Antibody variants against a RelE/ParE family toxin

The target is a type II toxin-antitoxin system RelE/ParE family toxin: MIVVRLTPLAEAELEAIADYIARDNPRRALSFVQELRDRCLSLADMPLTFPLVPRYEDRGIRHRVHGNYQIFYRVLGDPPARIDVLHVLHSARNYAALLFD

The starting antibody Fv, numbered sequentially along each chain, is: VH: QVQLQQSGPRLVRPSQTLSLTCAISGDSIKNPLYDWSWIRQSPSRGLEWLGRTYVLESGGNDYAVSVKSRITVNPDTSRNQFTLQLNSVTPEDTALYYCARIGLYIVGRPADYFDYWGQGTLVTVSS VL: QSALTQPASVSGSPGQSITISCTGTSSDVRYYRIRNWYQQHPDKAPKVLLYEVSKRASGVSSRFSGSKSGNTASLTISGLQAEDQADYHCSSVLLNDGFVFGGGTKLTVL

Computed backbone of the complex, before any changes:
Amino acid sequence: MIVVRLTPLAEAELEAIADYIARDNPRRALSFVQELRDRCLSLADMPLTFPLVPRYEDRGIRHRVHGNYQIFYRVLGDPPARIDVLHVLHSARNYAALLFD
Amino acid sequence: QVQLQQSGPRLVRPSQTLSLTCAISGDSIKNPLYDWSWIRQSPSRGLEWLGRTYVLESGGNDYAVSVKSRITVNPDTSRNQFTLQLNSVTPEDTALYYCARIGLYIVGRPADYFDYWGQGTLVTVSS
Amino acid sequence: QSALTQPASVSGSPGQSITISCTGTSSDVRYYRIRNWYQQHPDKAPKVLLYEVSKRASGVSSRFSGSKSGNTASLTISGLQAEDQADYHCSSVLLNDGFVFGGGTKLTVL
Repeated sequence: MIVVRLTPLAEAELEAIADYIARDNPRRALSFVQELRDRCLSLADMPLTFPLVPRYEDRGIRHRVHGNYQIFYRVLGDPPARIDVLHVLHSARNYAALLFD
Repeated sequence: QVQLQQSGPRLVRPSQTLSLTCAISGDSIKNPLYDWSWIRQSPSRGLEWLGRTYVLESGGNDYAVSVKSRITVNPDTSRNQFTLQLNSVTPEDTALYYCARIGLYIVGRPADYFDYWGQGTLVTVSS
Repeated sequence: QSALTQPASVSGSPGQSITISCTGTSSDVRYYRIRNWYQQHPDKAPKVLLYEVSKRASGVSSRFSGSKSGNTASLTISGLQAEDQADYHCSSVLLNDGFVFGGGTKLTVL
């Protein structure tokens, strides 16, 4: 059984996304963040399905796109036992600097 | 029943390495629901988290900035235990040292807290 | 570096309610997520009382409650009893996956 953990930083990023969307559409903010959380949880069923971050494949961080956002995560254990979601970021962000610097 | 049993020297000379061991019974160090940690306590600084180890082999370690240059936490999965090594100690490292387990139960709602603690080891750094 | 500020001591009489505060020193509340409270009797390891601000750990009496407002978390003990005399520590989960503790509060039951 694979467990999915949100790191404190990923959780804070989800809150910030909700706050950003809620300025214009509070109901959509709630639904969209729920979609992101569901996409995080479903990684337990498909831990290795989504690709490693391009040009940083040796770092072992994978990413999954949902809307204009990406979920960055790591798979722990062999066989996989836990997923740590490290970041949830807008696709336009310079995520390489946040993840790899 | 989960128990964390500490062992190691209680007196260490300045500039030497402080080494402590935490043996786990009633749970596996490889349990994916938990991470494992060292914490110390002194009258001048209170409780200080020192570091955690991600025992699952692809994980790693996180260390407190104050000790990051001197600390190593190593899991030993074959003995179901983990160790603390703190290099180049000074009298300011005199403290009561604890190992502890970090509970990770709920996805999407973090519950990071120390649910089981070792008995504590008072380590004195003096010449 | 950044510390959580707690009063050094508080006191109360049996049957009263007391409150212990814990305030982050940074204005960035996302960095200091004050979430947990620990009780520590003399010569014993700390024991978790509250997590996620207000949730009680297993076996913890309903006399212990928690709240948060802005950058300050509070632990309230109602119906104060002699065995509540102990040190109380708040802690925060940091965004870099680390932890920080408050300086601790010594509760004296008069």

All structures and outcomes here come from computation, and none has been measured in an experiment.

Step 1. The starting design is the first incumbent, the best so far. The edit is heavy-chain tyrosine 105 to lysine, at a CDR-H3 position with no steady target contact. The bottom line is that predicted binding is about the same, and the incumbent stays. The lysine only grazes target Arg5, Leu6 and Glu11, while heavy-chain Ile106 gains contact with target Arg5 and light-chain Tyr32 with target Pro8. The new charge probably engages too loosely here to matter.

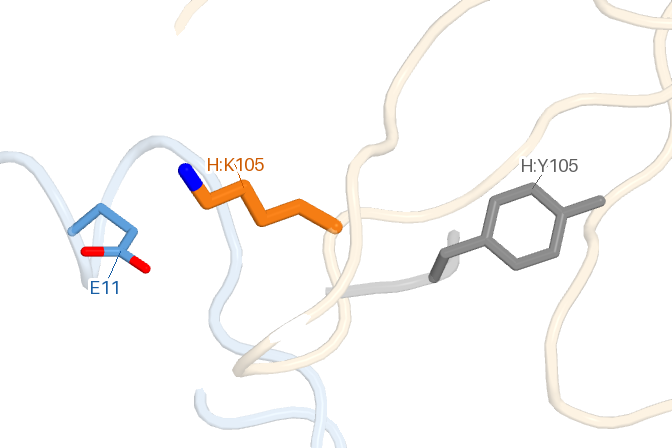
Heavy-chain tyrosine 105 to lysine near target Glu11, with the old binder laid onto the new pose, the old side chain gray, the new one orange and the target residue blue. In every panel, a dashed line is a polar contact in that particular model; a bond that most other predictions lack is treated as absent in the text.

Step 2. Heavy-chain glycine 108 to tyrosine and proline 110 to arginine accompany light-chain aspartate 97 to tryptophan. Neither CDR-H3 residue steadily touches the target, whereas the CDR-L3 aspartate forms a salt bridge with target Arg5. Computed against the incumbent, the outcome is strongly negative for binding, and the edits are dropped. The variant cannot be placed reliably on the target. Losing a charge pair and adding bulk are both plausible causes, but they cannot be separated.

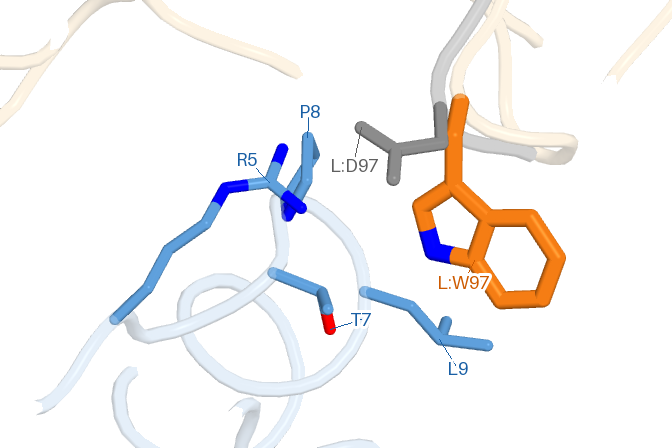
Light-chain aspartate 97 to tryptophan, laid onto the earlier pose beside target Arg5, Thr7, Pro8 and Leu9.

Step 3. The edits are heavy-chain proline 32 to alanine and leucine 104 to valine, with light-chain leucine 94 to alanine. The CDR-H1 proline rests against target Ala81 and hydrogen-bonds through its backbone to target Arg82. Heavy-chain Leu104 lies against target Arg5 and Arg82, and light-chain Leu94 skims target Pro8. The substitutions reduce predicted affinity and are not kept. Positions 104 and 94 retain their contacts, but heavy-chain Ala32 hardly reaches its partners, and heavy-chain Val107 leaves target Leu41. Shrinking several side chains together may loosen the fit.

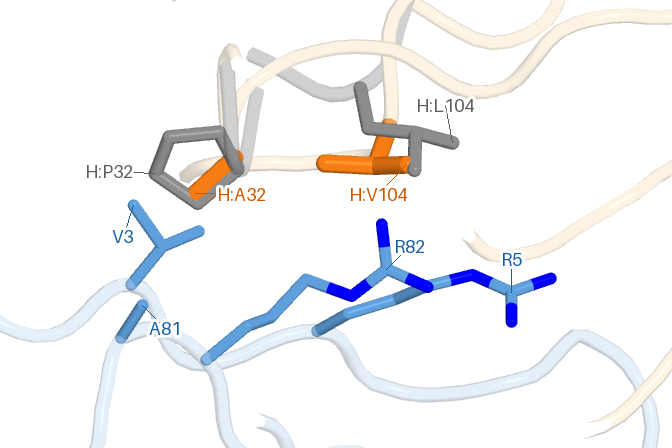
Heavy-chain proline 32 to alanine and leucine 104 to valine, with target Val3, Arg5, Ala81 and Arg82.

Step 4. Heavy-chain proline 32 to tyrosine changes only the residue beside target Ala81 and Arg82. For this variant, predicted affinity falls relative to the incumbent, which stays. The tyrosine preserves the proline's contacts and adds target Val3, while heavy-chain Val107 gains a backbone hydrogen bond with target Val4. These contacts do not explain the decline, although a large ring may be awkward to accommodate.

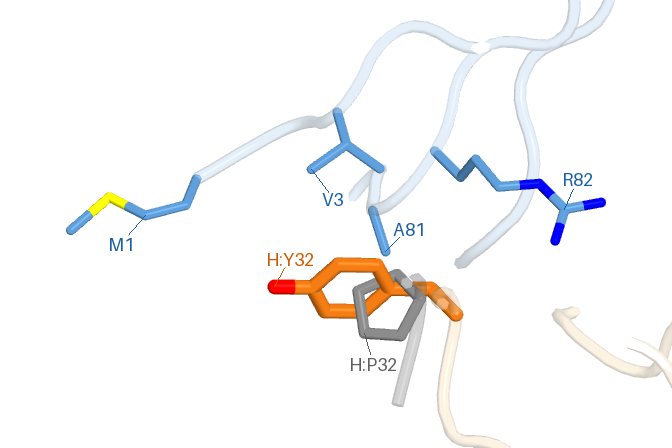
Heavy-chain proline 32 to tyrosine, with target Met1, Val3, Ala81 and Arg82.

Step 5. Light-chain Val93, in CDR-L3, sits against Pro8 in a target helix. Consider valine 93 to tryptophan, which is predicted to worsen binding greatly and is discarded. No dependable pose emerges. The likely reason is that an indole ring cannot fit where a compact valine meets the helix.

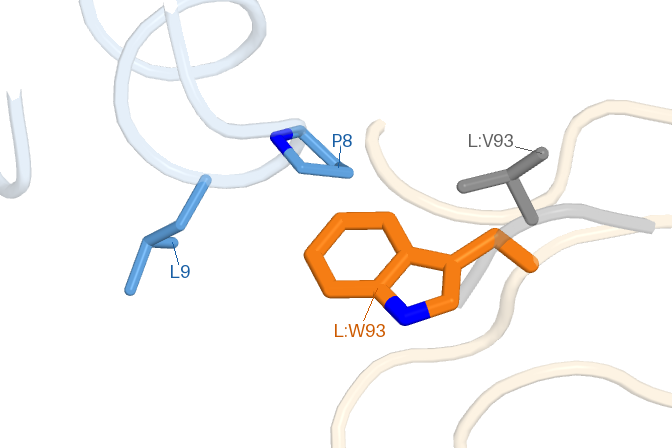
Light-chain valine 93 to tryptophan, laid onto the earlier pose beside target Pro8 and Leu9.

Step 6. Heavy-chain serine 58 to valine and glycine 59 to leucine join light-chain arginine 33 to histidine. In CDR-H2, the serine has no steady partner and the glycine brushes target Arg74 and Leu76; in CDR-L1, the arginine forms a salt bridge with target Glu15. The bottom line is poorer predicted binding, so the incumbent stands. None of the new residues holds a contact, and heavy-chain Leu33 loses target Val3. Histidine, shorter and mostly uncharged, is probably a poor partner for the glutamate, though the CDR-H2 edits may also contribute.

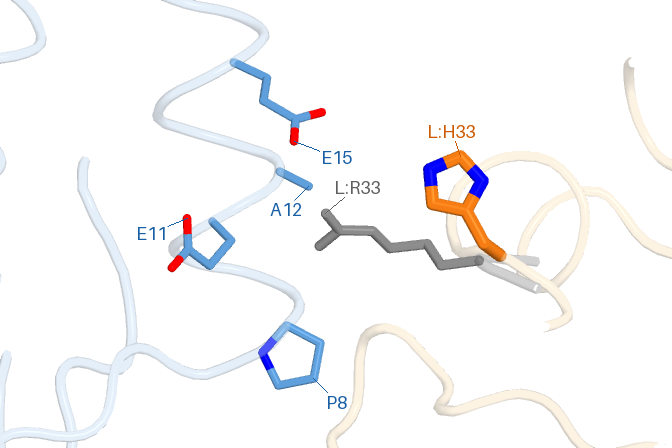
Light-chain arginine 33 to histidine, with target Pro8, Glu11, Ala12 and Glu15.

Step 7. Heavy-chain arginine 52 to glutamate reverses a CDR-H2 charge lying close to the similarly charged target Arg5. Computed against the incumbent, the outcome is negative for binding, and arginine stays. The glutamate finds no steady partner, although heavy-chain Tyr105 gains a backbone hydrogen bond with target Leu6 and heavy-chain Ile106 meets target Val4 and Arg5. The contacts leave this result unexplained; perhaps the arginine supports the antibody's own loops.

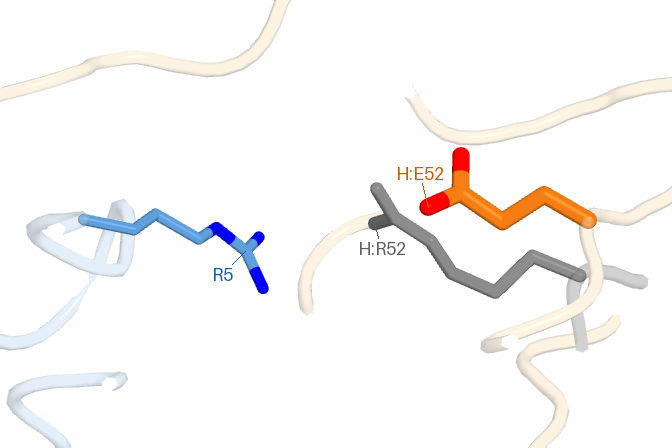
Heavy-chain arginine 52 to glutamate, with target Arg5.

Step 8. The heavy-chain edits are proline 32 to leucine, aspartate 35 to serine and leucine 104 to isoleucine. All the old residues engage target Arg82, the CDR-H1 aspartate through a salt bridge. The substitutions sharply reduce predicted affinity and are dropped. Heavy-chain Leu32 meets target Val3 and heavy-chain Ile104 meets target Arg5, but none of the edited positions holds Arg82. Heavy-chain Val107 gains target Val4 and Leu6, while heavy-chain Leu56 loses target Leu76 and heavy-chain Glu57 approaches the like charge of target Asp84. Releasing target Arg82 plausibly accounts for much of the cost.

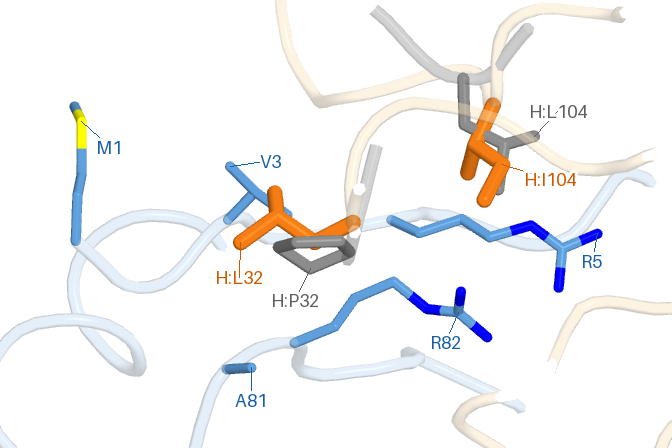
Heavy-chain proline 32 to leucine and leucine 104 to isoleucine, with target Met1, Val3, Arg5, Ala81 and Arg82.

Step 9. Heavy-chain proline 32 to glutamine and proline 110 to histidine come with light-chain leucine 94 to methionine. The first proline contacts target Ala81 and Arg82, the second has no steady partner, and the leucine skims target Pro8. Predicted affinity falls steeply relative to the incumbent, which remains. The glutamine keeps the backbone hydrogen bond but loses target Ala81; the histidine leans on target Pro8, which the methionine just reaches. Removing both prolines may make the loops too flexible, but no edit is isolated.

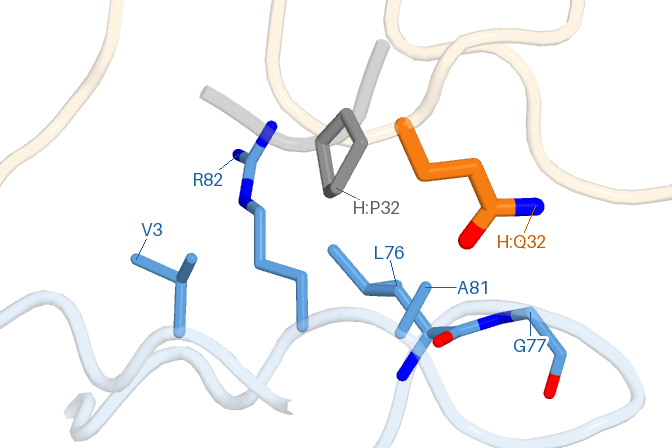
Heavy-chain proline 32 to glutamine, with target Val3, Leu76, Gly77, Ala81 and Arg82.

Step 10. Heavy-chain Ser58, in CDR-H2, makes no lasting target contact. Consider serine 58 to glycine, which is predicted to improve binding greatly and gives the new incumbent. The glycine only brushes target Arg74 and Leu76. Its neighbor, heavy-chain Glu57, now settles against target Gly77 with a backbone-to-backbone hydrogen bond, despite nearing the like charge of target Asp78. Glycine allows backbone angles that other residues resist, which probably lets the antibody loop fit against this target loop.

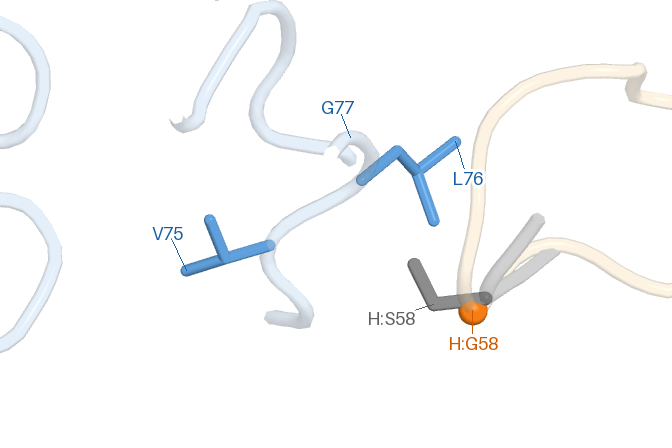
Heavy-chain serine 58 to glycine, with target Val75, Leu76 and Gly77.

Step 11. Heavy-chain aspartate 35 to isoleucine puts a hydrophobic residue in place of the salt-bridge partner of target Arg82. The bottom line is poorer predicted binding, and aspartate stays. The isoleucine still touches the arginine but cannot pair with its charge, the likely source of the loss. Heavy-chain Pro32 also loses its packing with that arginine, heavy-chain Tyr105 leaves target Glu11, and heavy-chain Arg52 moves away from target Arg5.

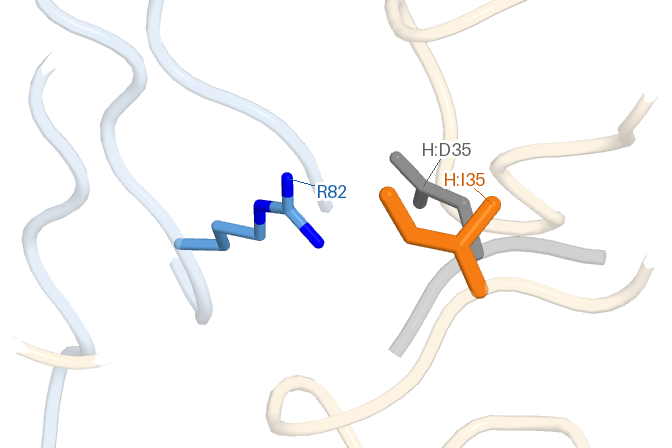
Heavy-chain aspartate 35 to isoleucine, with target Arg82.

Step 12. The edit is heavy-chain proline 32 to alanine. In the incumbent, the proline nestles among target Val3, Ala81 and Arg82 and hydrogen-bonds to the last through its backbone. The computed outcome is essentially flat for binding, so proline is retained. Alanine reproduces all these contacts, suggesting that a small side chain suffices in this background. The decline in step 3 may therefore reflect the accompanying edits or the earlier background.

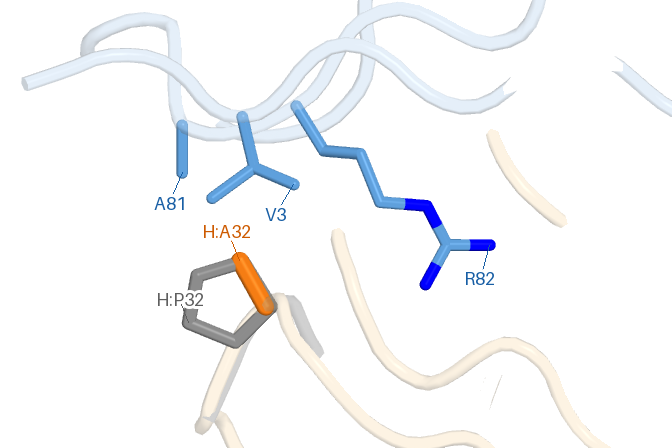
Heavy-chain proline 32 to alanine, with target Val3, Ala81 and Arg82.

Step 13. CDR-H3 receives heavy-chain tyrosine 105 to lysine, isoleucine 106 to threonine and glycine 108 to valine. In the incumbent, the tyrosine lies against target Leu6 and Glu11, the isoleucine runs along target Val3, Val4 and Arg5, and the glycine has no steady partner. The substitutions enhance predicted affinity, and all are carried forward. The lysine forms a salt bridge with target Glu11 and a backbone hydrogen bond with target Leu6, the threonine touches the strand lightly, and the valine meets target Leu41. The backbone of heavy-chain Val107 bonds to target Arg37. Light-chain Arg35 also pairs with target Glu11, although light-chain Glu52 brings a like charge nearby. Charge pairing and hydrophobic contact probably cooperate, but no single edit earns the credit, and lysine alone is neutral in step 1.

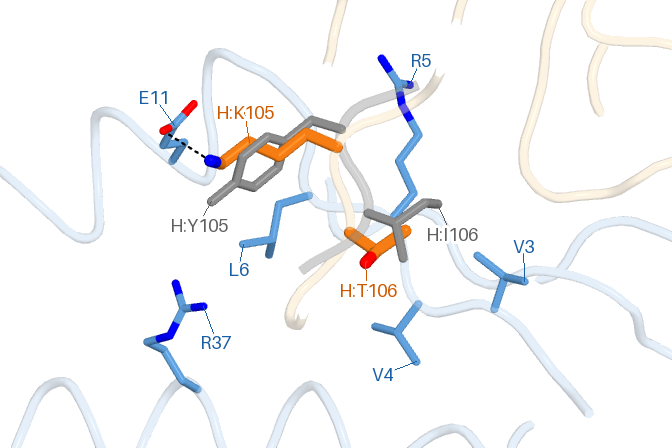
Heavy-chain tyrosine 105 to lysine and isoleucine 106 to threonine, with target Val3, Val4, Arg5, Leu6, Glu11 and Arg37.

Step 14. Heavy-chain valine 108 to proline and aspartate 112 to glycine accompany light-chain leucine 95 to isoleucine. The valine touches target Leu41, the aspartate sits near the like charge of target Glu11, and the CDR-L3 leucine covers target Pro8 and Leu9. Predicted affinity falls far below that of the incumbent, which stays. The proline reaches target Leu6 and Leu41, the glycine has no partner, and the isoleucine keeps only target Leu9. Heavy-chain Pro110 gains target Pro8 and Glu11, but heavy-chain Lys105 loses its backbone bond, and heavy-chain Pro32 and Leu104 lose packing with target Arg82. The new proline and glycine may reshape CDR-H3, though the light-chain edit could share the cost.

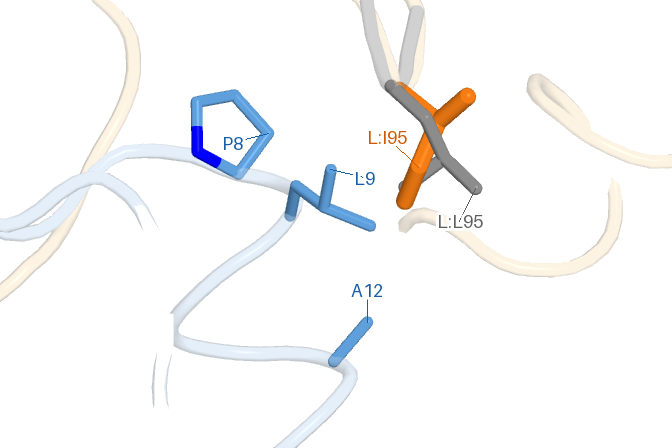
Light-chain leucine 95 to isoleucine, with target Pro8, Leu9 and Ala12.

Step 15. Heavy-chain Tyr34, in CDR-H1, makes only glancing contact with target Arg82. Consider tyrosine 34 to glutamate, which is expected to worsen binding greatly and is rejected. The glutamate likewise just grazes the arginine, and the pose shifts. Heavy-chain Pro32 loses packing with target Arg82, and heavy-chain Lys105 loses its bond to target Leu6 and its packing with target Glu11. Such distant effects suggest that the tyrosine helps hold the binding loops in place.

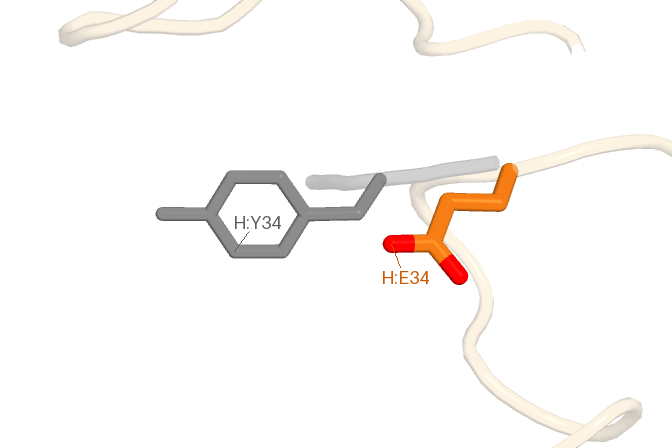
Heavy-chain tyrosine 34 to glutamate, with no target residue close enough to be drawn.

Step 16. Heavy-chain leucine 56 to serine changes the CDR-H2 residue resting on target Leu76. The bottom line is much poorer predicted binding, and leucine stays. The variant's placement is too uncertain to assign contacts. A small polar serine presumably cannot replace the hydrophobic contact between the leucines.

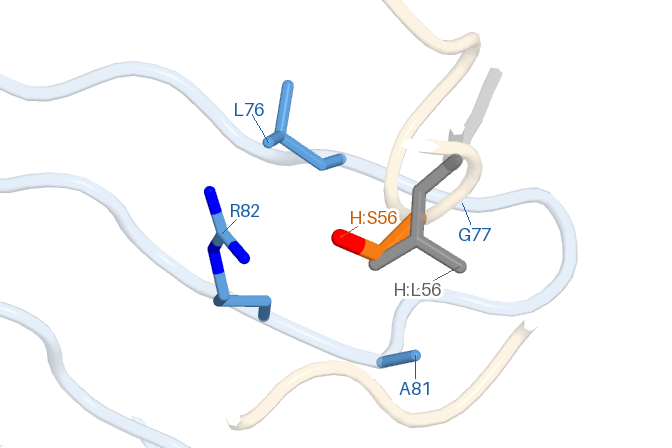
Heavy-chain leucine 56 to serine, laid onto the earlier pose beside target Leu76, Gly77, Ala81 and Arg82.

Step 17. The heavy-chain edits are arginine 52 to serine, glycine 59 to arginine and threonine 106 to isoleucine. The old arginine lies near target Arg5, the glycine's backbone bonds to target Arg74, and the threonine skims target Val3 through Leu6. Computed against the incumbent, the outcome is strongly negative for binding, and none is kept. The serine has no partner, and the isoleucine contacts target Val3 and Val4. The new arginine pairs with target Asp84 but approaches target Arg5 and Arg82. Heavy-chain Glu57 loses packing with target Gly77, and heavy-chain Val107 loses its bond to target Arg37. Repulsion and a disturbed CDR-H2 may together outweigh the new salt bridge.

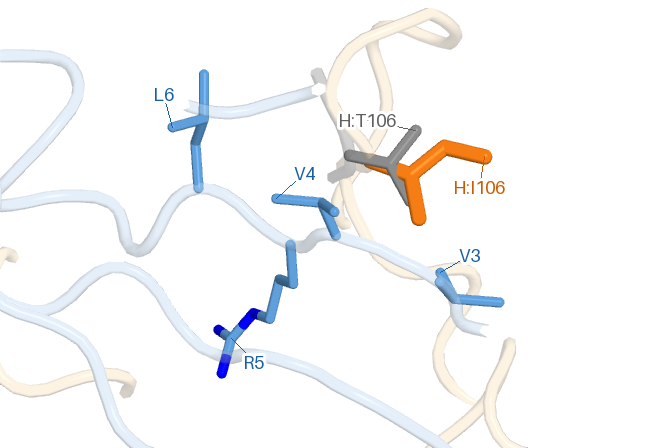
Heavy-chain threonine 106 to isoleucine, with target Val3, Val4, Arg5 and Leu6.

Step 18. Heavy-chain glycine 58 to glutamine adds a side chain where the loop brushes target Arg74 and Leu76. The substitution greatly reduces predicted affinity and is not kept. The glutamine finds no steady partner. Heavy-chain Glu57 trades its hold on target Gly77 for a salt bridge with target Arg74 and contact with target Leu76, while heavy-chain Gly59 loses its bond to that arginine. As in step 10, the loop appears to need glycine's backbone freedom.

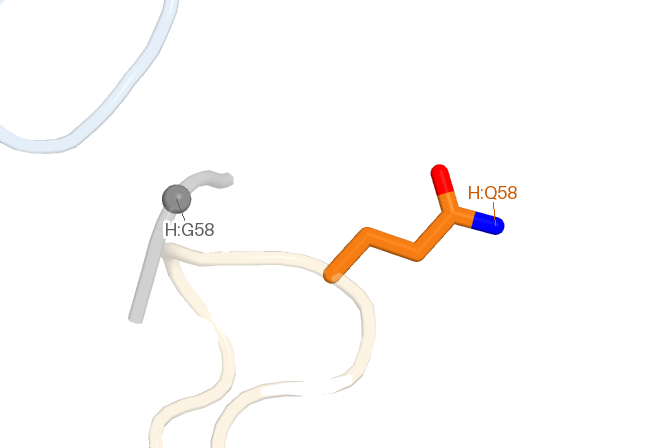
Heavy-chain glycine 58 to glutamine, with the old binder laid onto the new pose and no target residue close enough to be drawn.

The best design overall is the incumbent from step 13, which has a confidently modelled interface and is predicted to bind far better than the start. It carries heavy-chain serine 58 to glycine, tyrosine 105 to lysine, isoleucine 106 to threonine and glycine 108 to valine.

Its sequence is: VH: QVQLQQSGPRLVRPSQTLSLTCAISGDSIKNPLYDWSWIRQSPSRGLEWLGRTYVLEGGGNDYAVSVKSRITVNPDTSRNQFTLQLNSVTPEDTALYYCARIGLKTVVRPADYFDYWGQGTLVTVSS VL: QSALTQPASVSGSPGQSITISCTGTSSDVRYYRIRNWYQQHPDKAPKVLLYEVSKRASGVSSRFSGSKSGNTASLTISGLQAEDQADYHCSSVLLNDGFVFGGGTKLTVL

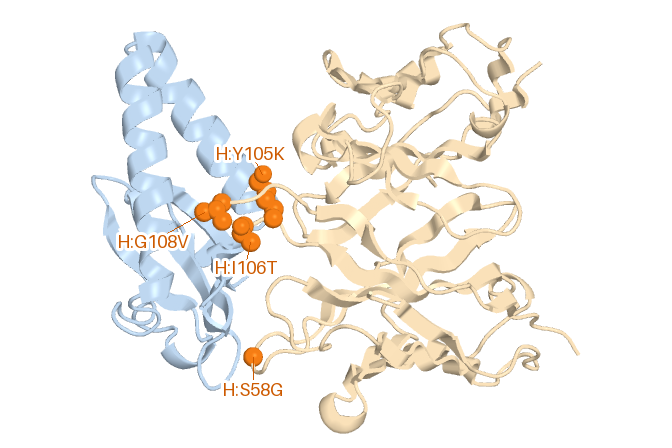
The whole final complex, with the target pale blue, the binder pale orange and the side chains that differ from the start as orange spheres.

Along the target's strands and adjoining loop, the predictions favor an acidic heavy-chain Asp35 paired with target Arg82, flanked by heavy-chain Leu104 and a small proline or alanine at heavy-chain position 32. They also favor a hydrophobic heavy-chain Leu56 against target Leu76, and glycine at heavy-chain position 58, which seems to let the neighboring backbone reach target Gly77. In CDR-H3, they favor heavy-chain Lys105, Thr106 and Val108 as a set. With heavy-chain Val107, these offer a positive charge to target Glu11, backbone hydrogen bonds to target Val4, Leu6 and Arg37, and hydrophobic cover to target Leu41.

On the light-chain side, the favored design places the aliphatic Val93 and Leu95 against the target helix at Pro8 and Leu9. Light-chain Arg33 and Arg35 face that helix's glutamates, and light-chain Asp97 pairs with target Arg5.

The predictions argue against bulky rings at light-chain position 93 or heavy-chain position 32, serine at heavy-chain position 56, and giving up heavy-chain Asp35 or Gly58. They also disfavor glutamate in place of heavy-chain Tyr34 or Arg52, even though a target arginine lies near each.